User: The target is a DUF2249 domain-containing protein from Candidatus Thioglobus, possibly just one domain of it, and the binder is an antibody Fv. Where do they meet?

Target: MQEIDVRDFPPCEPLEISLKAAQALQGVERVKIIHKQIPYPLFEMLKTQGFKYTLEEKSANLFHVIISKG

Starting design: VH: EVKLQESGPGLVAPSQSLSITCTVSGFSPTNYLVNWVRQPPGKGLEWLGMIIGVRVTLYNSALKSRLSISKDNSKSQVFLKMNSLQTDDTARYYCARAYIRGGKIYSFYWGQGTSVTVSS VL: DIELTQSPASLAVSLGQRATISCRASKSILYDGINYMFWYQQKPGQPPKLLIYLANNRFSGVPDRFWGSGSGTDFTLNIHPVEEEDAATYYCQHSFGPPRTFGAGTKLEIK

The two are predicted to dock like this:
């Protein structure tokens, strides 16, 4: 499973990168995106585009979003 | 030991397309960031774009319409393609690889670059 | 695009003294406590080498005589004491969105 760490990217890029990573999924692939905040805007867009996701809080500033095709 | 090596055409005519290959050798993590940067002779550095992971790309907006960055899943190669070359695209083209984890840069490697001259 | 203005364009510093190189961004590159500023060293015939990332973090293997400081729009690279091998061109670069841009460079010479 590919991991992409977006914690150090400037504003708007974590969302853009996460969406592009989701849109690039093929078949049964999954991708883990590592965020420093809960990416609420991402969840709305993933739902709208038919992706599945899970959110895990690992610590106060460490969140894993695992994305797959619906 | 990680090494990056750019290979390209050397000389290209105006209006044609450029294709440069960055070959990564040595052990490397599966998650890495590859940037493309160019430097015209005697001038400073210009960022062209990057590929994140396997297929996520970000581009310099001034060049976006002419650029494509891609990666071959099986060959440890990253590609830069640029269309509609002009003489001011003459530069040394570098690939640079970063491994970033947990907000820290653990490694950052540059290739030696490949010289591209756009001339009739 | 965010422009980076480096000053001076060149400087000559005596062995053992301090070199100070400035980089000013046309817009703030601070977000959530992070300054998206990077510093590179480039010697003739070589690719650039990363010195400082995120304004004030030394990259692995960089001597502690190099340090970065500043926030928002105003950043500096300091070298103290300057040694002979420090003769090079130094570039600042921001990563606050596409495009990432570089300053024009500062050439450091040893007197």
């Amino acid at each position: 499973m590919q991991e992409i760490d977006v914690r150090d990217f400037p504003p708007c890029e974590p969302l853009e990168i996460s969406l592009k990573a989701a849109q690039a999924l093929q078949g049964v692939e999954r991708v883990k995106i590592i965020h420093k905040q809960i990416p609420y805007p991402l969840f709305e867009m993933l739902k709208t585009q038919g992706f599945k996701y899970t959110l895990e809080e690992k610590s106060a500033n460490l969140f894993h979003v695992i994305i797959s095709k619906g | 030991e990680v090494k990056l090596q750019e290979s390209g055409p050397g000389l290209v005519a105006p209006s044609q397309s450029l294709s440069i290959t960055c070959t990564v050798s040595g052990f490397s993590p599966t998650n890495y960031l590859v940037n493309w940067v160019r430097q015209p002779p005697g001038k400073g550095l210009e960022w062209l774009g990057m590929i994140i992971g396997v297929r996520v790309t970000l581009y310099n907006s001034a060049l976006k319409s002419r650029l494509s960055i891609s990666k071959d899943n099986s060959k440890s190669q990253v590609f830069l393609k640029m269309n509609s070359l002009q003489t001011d695209d003459t530069a040394r083209y570098y690939c640079a690889r970063a491994y970033i984890r947990g907000g820290k840069i653990y490694s950052f490697y540059w290739g030696q670059g490949t010289s591209v001259t756009v001339s009739s | 695009d965010i422009e980076l203005t480096q000053s001076p364009a060149s400087l000559a510093v005596s062995l053992g003294q301090r070199a100070t190189i400035s980089c000013r961004a046309s817009k703030s590159i601070l977000y959530d406590g992070i300054n998206y500023m990077f510093w590179y060293q480039q010697k003739p015939g070589q690719p650039p080498k990363l010195l400082i990332y995120l304004a004030n973090n030394r990259f692995s293997g960089v001597p502690d005589r190099f340090w970065g400081s500043g926030s928002g729009t105003d950043f500096t690279l300091n070298i103290h004491p300057v040694e002979e091998e420090d003769a090079a061109t130094y570039y600042c670069q921001h990563s606050f969105g596409p495009p990432r841009t570089f300053g024009a460079g500062t050439k450091l010479e040893i007197k």

Reply: The site spans a helical face from Glu13 to Ala24, the strand residue Ile4, and loop residues including Gln2, Asp8 to Pro11, Gln26, Glu29 and Lys36. No binder here has been made or tested, so all structures and outcomes are predictions. Numbering runs sequentially along each chain, without an antibody scheme. Binder residues are marked heavy or light, and the rest are the target's.

User: What do the mutations heavy N31K and V56I do?

Reply: The variant ranks worse than the start. Heavy Asn31 hydrogen-bonds to the Glu3 backbone, whereas lysine finds no steady partner. Isoleucine at heavy 56 keeps the valine's contacts with Ile17, Lys20 and Ala21 and adds Ile4. That gain may be outweighed by lost polar contacts, including the salt bridge from light Asp32 to Lys36.

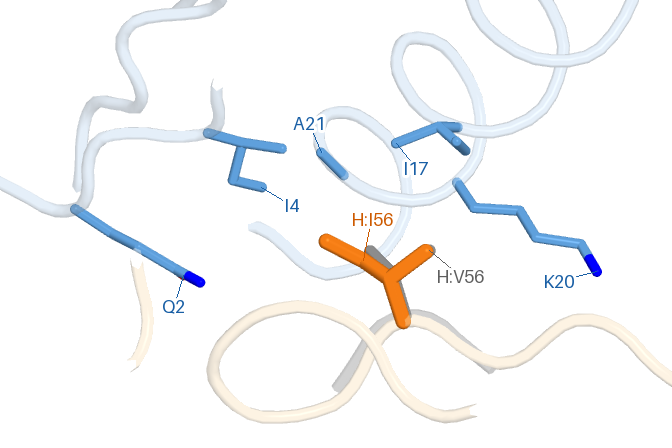
Heavy V56I near Ile4, Ile17, Lys20 and Ala21, with the old side chain gray, the new one orange and target residues blue. Here and below, any dashes link polar atoms that lie close in one sampled model; some don't hold up in repeat predictions, and the text doesn't count them.

User: What about heavy I100V with light Y36S?

Reply: Predicted affinity falls. Light Tyr36 lies against Asp8, Phe9 and Pro10 and hydrogen-bonds to that loop's backbone, while the much shorter serine makes no lasting contact. Heavy 100 only grazes Asp8 either way, so the missing ring is the likelier cause.

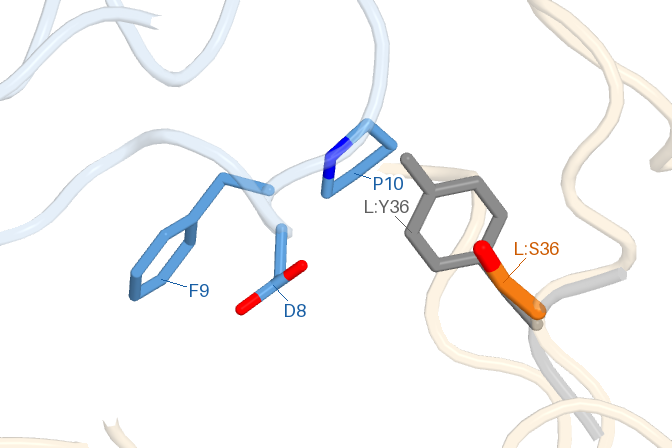
Light Y36S beside Asp8, Phe9 and Pro10.

User: And heavy V54A with light S95D and R100H?

Reply: This ranks far worse. Alanine gives up heavy Val54's packing and backbone hydrogen bond with Gln2. Light Arg100's salt bridge to Glu13 becomes a hydrogen bond from histidine, and light Asp95 puts a negative charge near that same glutamate. Any of these could contribute.

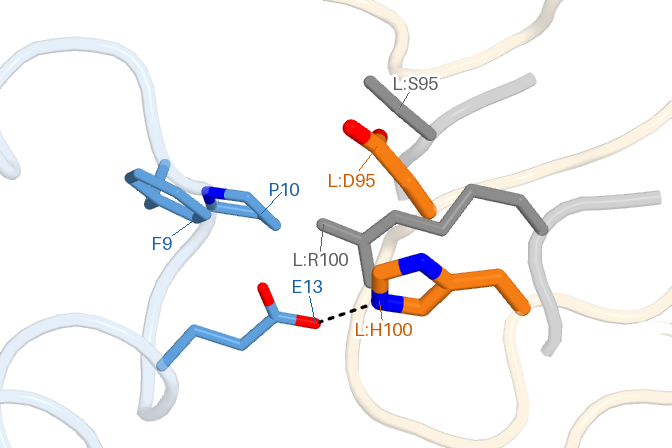
Light R100H and S95D near Pro10 and Glu13.

User: How do heavy R55K and light G97R fare?

Reply: They are predicted to bind far worse. Lysine keeps heavy Arg55's salt bridge to Glu29 but loses its hydrogen bond to the Ala24 backbone and its packing on Gln26, so charge alone may not replace arginine's broad, hydrogen-bonding tip. Light Arg97 merely brushes Glu13, and replacing glycine could strain its loop.

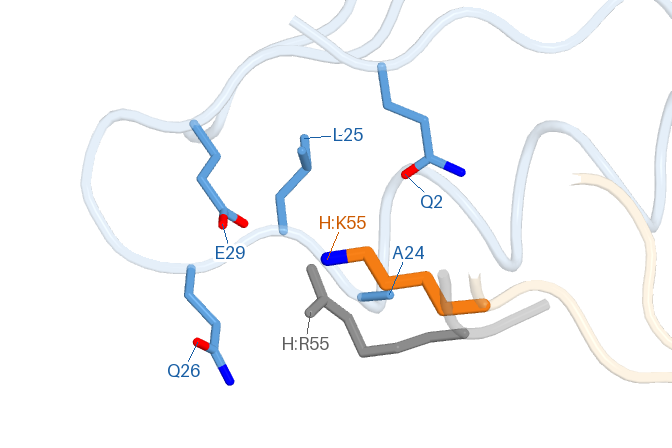
Heavy R55K with Ala24, Gln26 and Glu29.

User: What happens with heavy V54I and light Y31W?

Reply: The pair ranks better and becomes the best design so far. Heavy Ile54 retains the packing and backbone hydrogen bond with Gln2, and light Trp31 rests on Pro11 as the tyrosine does. With the partners unchanged, the larger side chains may simply cover them more fully, though neither can be credited alone.

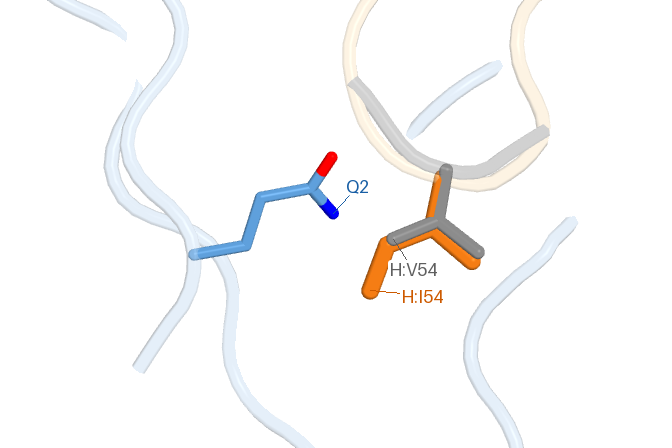
Heavy V54I next to Gln2.

User: From there, what about heavy I52V and G102R?

Reply: Predicted affinity falls sharply. Valine at heavy 52 still meets Phe9 and Ile17, but with less nonpolar bulk. Arginine at heavy 102 shifts the backbone hydrogen bond from Asp5 to Asp8 and approaches the like-charged Arg7, while heavy Arg101 loses a salt bridge to Glu3. Looser packing, repulsion or both could be responsible.

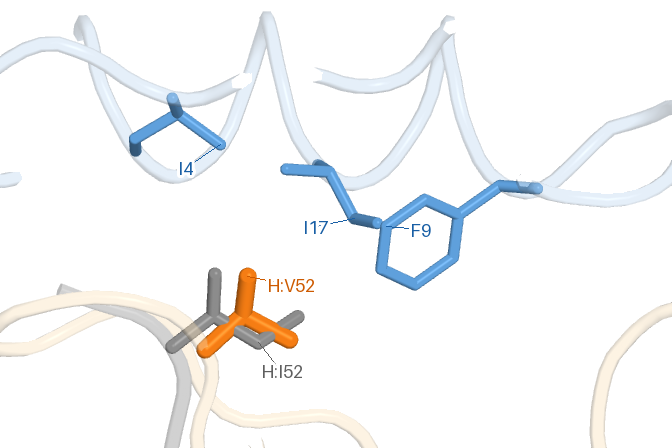
Heavy I52V among Ile4, Phe9 and Ile17.

User: And heavy R55Y with light S95M?

Reply: That variant ranks far worse than the best design so far. Tyrosine at heavy 55 still touches Ala24, but forfeits the backbone hydrogen bond, the Gln26 contact and the Glu29 salt bridge. Light 95 stays at the fringe of Pro10, so losing arginine seems the larger change.

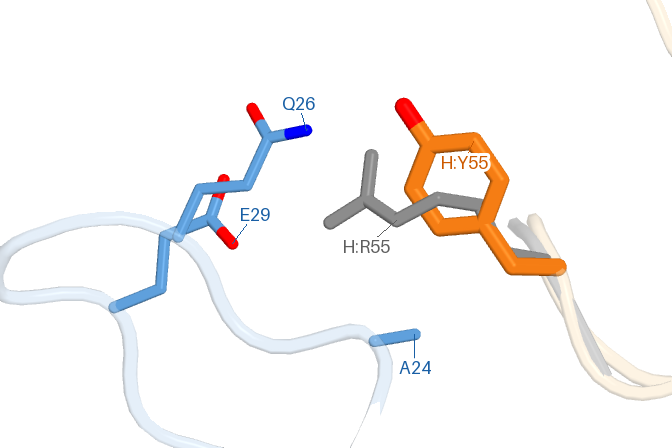
Heavy R55Y with Ala24, Gln26 and Glu29.

User: What if heavy N31G and L58G go in?

Reply: The design is predicted to bind far worse. Heavy Leu58 lies against Glu16 and Ile17 on the helix, and glycine has no side chain to cover them. Heavy 31 hardly reaches Glu3 before or after, which points toward the missing leucine, although added glycines may also loosen the loops.

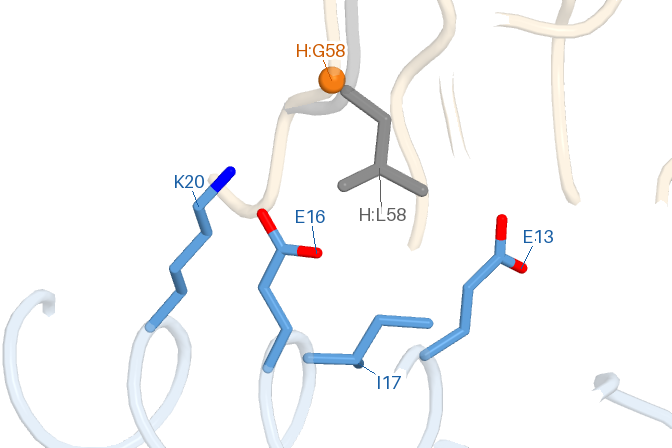
Heavy L58G facing Glu13, Glu16, Ile17 and Lys20.

User: How about heavy L33V and light R100M?

Reply: They rank far worse, and the complex cannot be modelled with confidence, so the new contacts are unknown. Heavy Leu33 ordinarily sits against Phe9, and light Arg100 pairs with Glu13. Shortening one and neutralizing the other plausibly weakens both attachments.

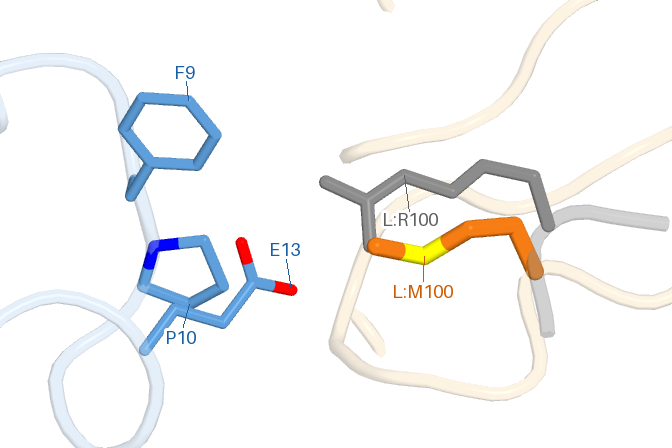
Light R100M with Phe9, Pro10 and Glu13.

User: What comes of heavy L58W and light G97Y?

Reply: Predicted affinity falls a long way. Tryptophan at heavy 58 hydrogen-bonds to Glu16 and touches Ile17 and Lys20, but heavy Ile52 leaves Ile17 and heavy Arg55 stops packing on Ala24. The big ring may displace its neighbors. Light Tyr97 only skims Pro11 and Glu13, and could also be a poor fit.

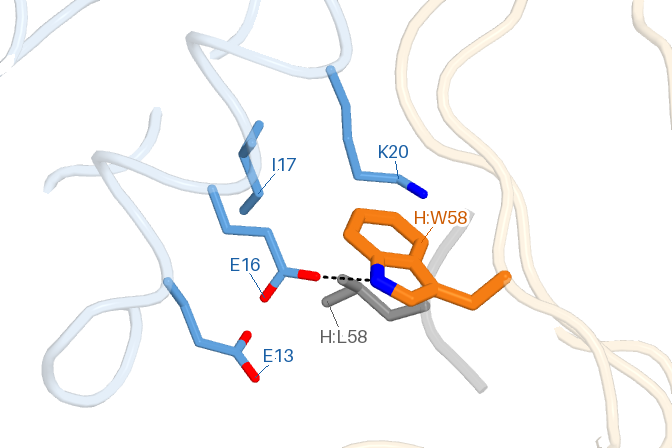
Heavy L58W against Glu16, Ile17 and Lys20.

User: And light G97S with R100K?

Reply: This one ranks worse. Lysine preserves the Glu13 salt bridge and serine remains peripheral, yet light Phe96 loses Pro10, light Pro98 loses Glu13, and heavy Leu58 loses Ile17. Keeping the charge apparently does not ensure that the surrounding fit survives.

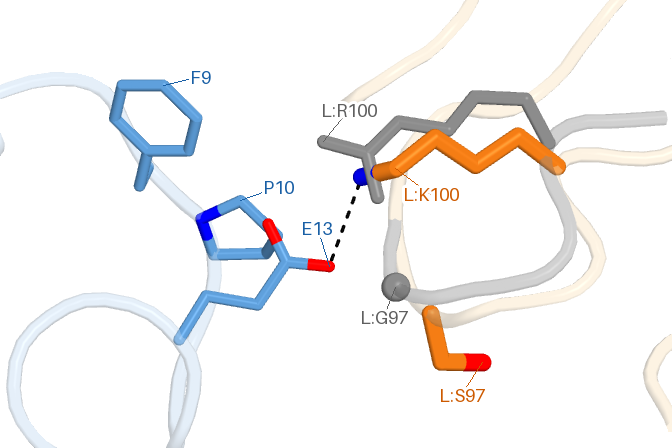
Light R100K and G97S near Pro10 and Glu13.

User: What about heavy G102N with light G97R?

Reply: The variant is predicted to bind far worse. The backbone hydrogen bond from heavy 102 moves from Asp5 to Asp8, and light Tyr36 loses its bond to the Asp8 backbone. Light Arg97 is as marginal at Pro10 and Glu13 as glycine. Each replacement of light Gly97 accompanies a decline, hinting that its loop favors glycine.

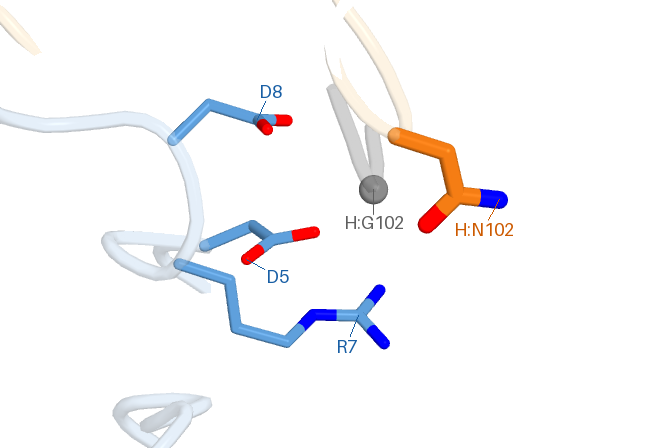
Heavy G102N near Asp5, Arg7 and Asp8.

User: How do heavy T57A and light F96Y compare?

Reply: Predicted affinity rises, making this the best design so far. Heavy 57 loses its backbone hydrogen bond to Lys20, while light Tyr96 keeps the ring contacts with Pro10 and Pro11. Elsewhere, heavy Met50 reaches Phe9, heavy Val56 trades Ile17 for Ile4, and heavy Leu58 adds Glu13. This repacking may more than repay the lost bond.

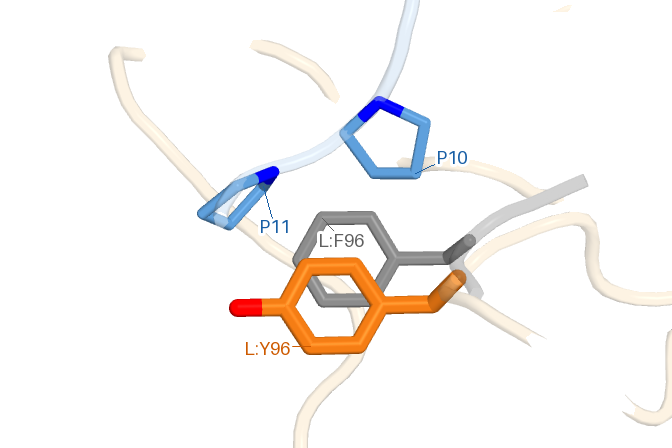
Light F96Y beside Pro10 and Pro11.

User: On that design, what do heavy G53F and L58I do?

Reply: They rank far worse. Phenylalanine at heavy 53 presses on Gln2 and Ile4, which glycine scarcely reaches, but heavy Ile54 loses its Gln2 hydrogen bond and heavy Val56 loses Ile4, suggesting crowding. Isoleucine at heavy 58 keeps Glu16, Ile17 and Lys20 but drops Glu13.

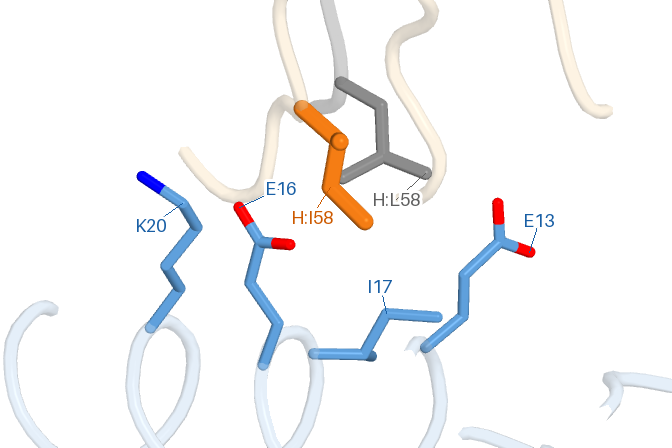
Heavy L58I facing Glu13, Glu16, Ile17 and Lys20.

User: And heavy G53A with G103N?

Reply: The ranking is about the same, so neither is carried forward. Alanine's methyl group settles against Ile4, while heavy Val56 loses Lys20. Heavy 103 still bonds to Asp8 through its backbone, which either residue can supply.

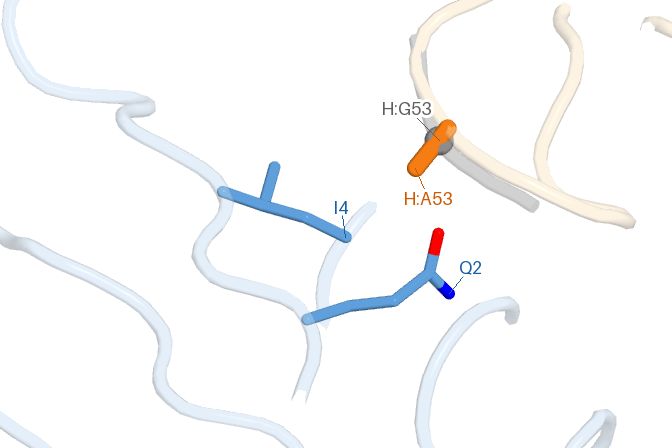
Heavy G53A near Gln2 and Ile4.

User: What about heavy G53A and R101K with light P98N?

Reply: This is predicted to bind better and becomes the best design so far. Heavy Ala53 again meets Ile4. Heavy Arg101 sits near the like-charged Arg7, whereas lysine there just brushes Asp8, perhaps easing repulsion. Light 98 largely lets go of Glu13, while light Asp32 regains Lys36 and light Tyr36 regains Phe9. The gain cannot be assigned to a single mutation.

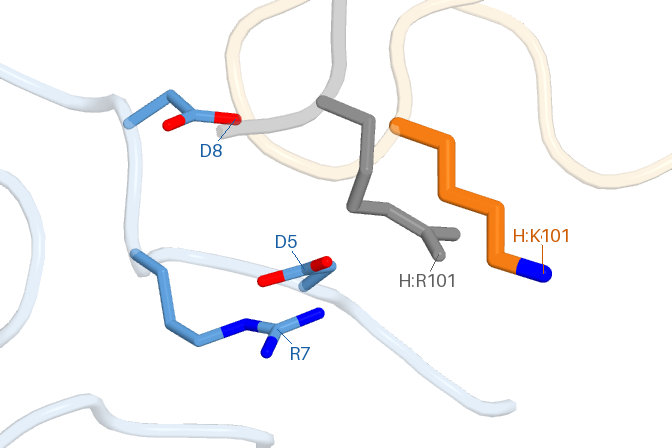
Heavy R101K near Asp5, Arg7 and Asp8.

User: What happens with heavy G102R and G103N?

Reply: Predicted affinity is essentially unchanged, and the best design so far stays. Heavy Arg102 gains a backbone hydrogen bond to Asp8 and heavy Asn103 adds packing there, but the arginine's closeness to Arg7 may offset these. G102R is thus not always costly, so its earlier decline may reflect I52V or the different background.

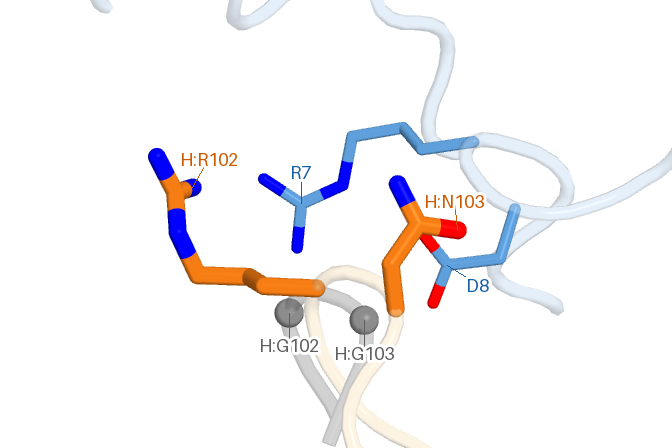
Heavy G102R and G103N beside Arg7 and Asp8.

User: Which design is best overall?

Reply: The one carrying heavy G53A, V54I, T57A and R101K with light Y31W, F96Y and P98N. It ranks far better than the start, and its interface is predicted with confidence.

Final design: VH: EVKLQESGPGLVAPSQSLSITCTVSGFSPTNYLVNWVRQPPGKGLEWLGMIIAIRVALYNSALKSRLSISKDNSKSQVFLKMNSLQTDDTARYYCARAYIKGGKIYSFYWGQGTSVTVSS VL: DIELTQSPASLAVSLGQRATISCRASKSILWDGINYMFWYQQKPGQPPKLLIYLANNRFSGVPDRFWGSGSGTDFTLNIHPVEEEDAATYYCQHSYGNPRTFGAGTKLEIK

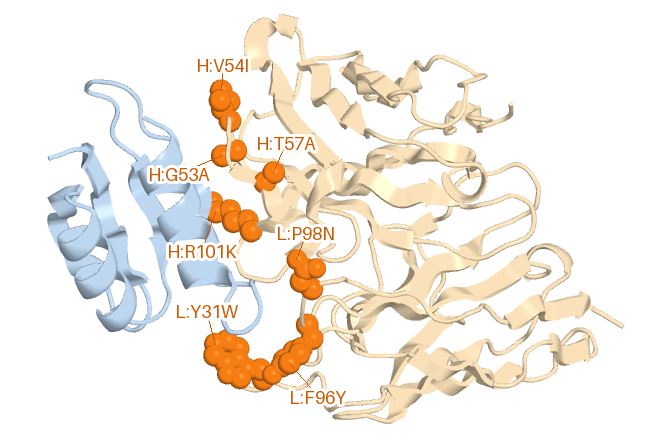
The final complex, with the target pale blue, the binder pale orange and side chains that differ from the start as orange spheres.

User: So what does this target want from a binder?

Reply: The predictions favor a nonpolar center, with heavy Leu33, Met50 and Ile52 around Phe9, and medium aliphatic side chains at heavy 56 and 58 along the helix. They favor aromatic rings at light 31, 36 and 96 over the Phe9 to Pro11 loop, isoleucine at heavy 54 against Gln2, and something small at heavy 53 beside Ile4.

Around that center, they favor arginine at heavy 55 for Glu29 and the Ala24 backbone, arginine at light 100 for Glu13, and aspartate at light 32 for Lys36, with the heavy 103 backbone bonding to Asp8.

They disfavor replacing either arginine, even with lysine, shrinking light Tyr36 or heavy Leu58, putting large rings at heavy 53 or 58, and replacing light Gly97. Since every variant combines mutations, these preferences for individual positions remain inferences.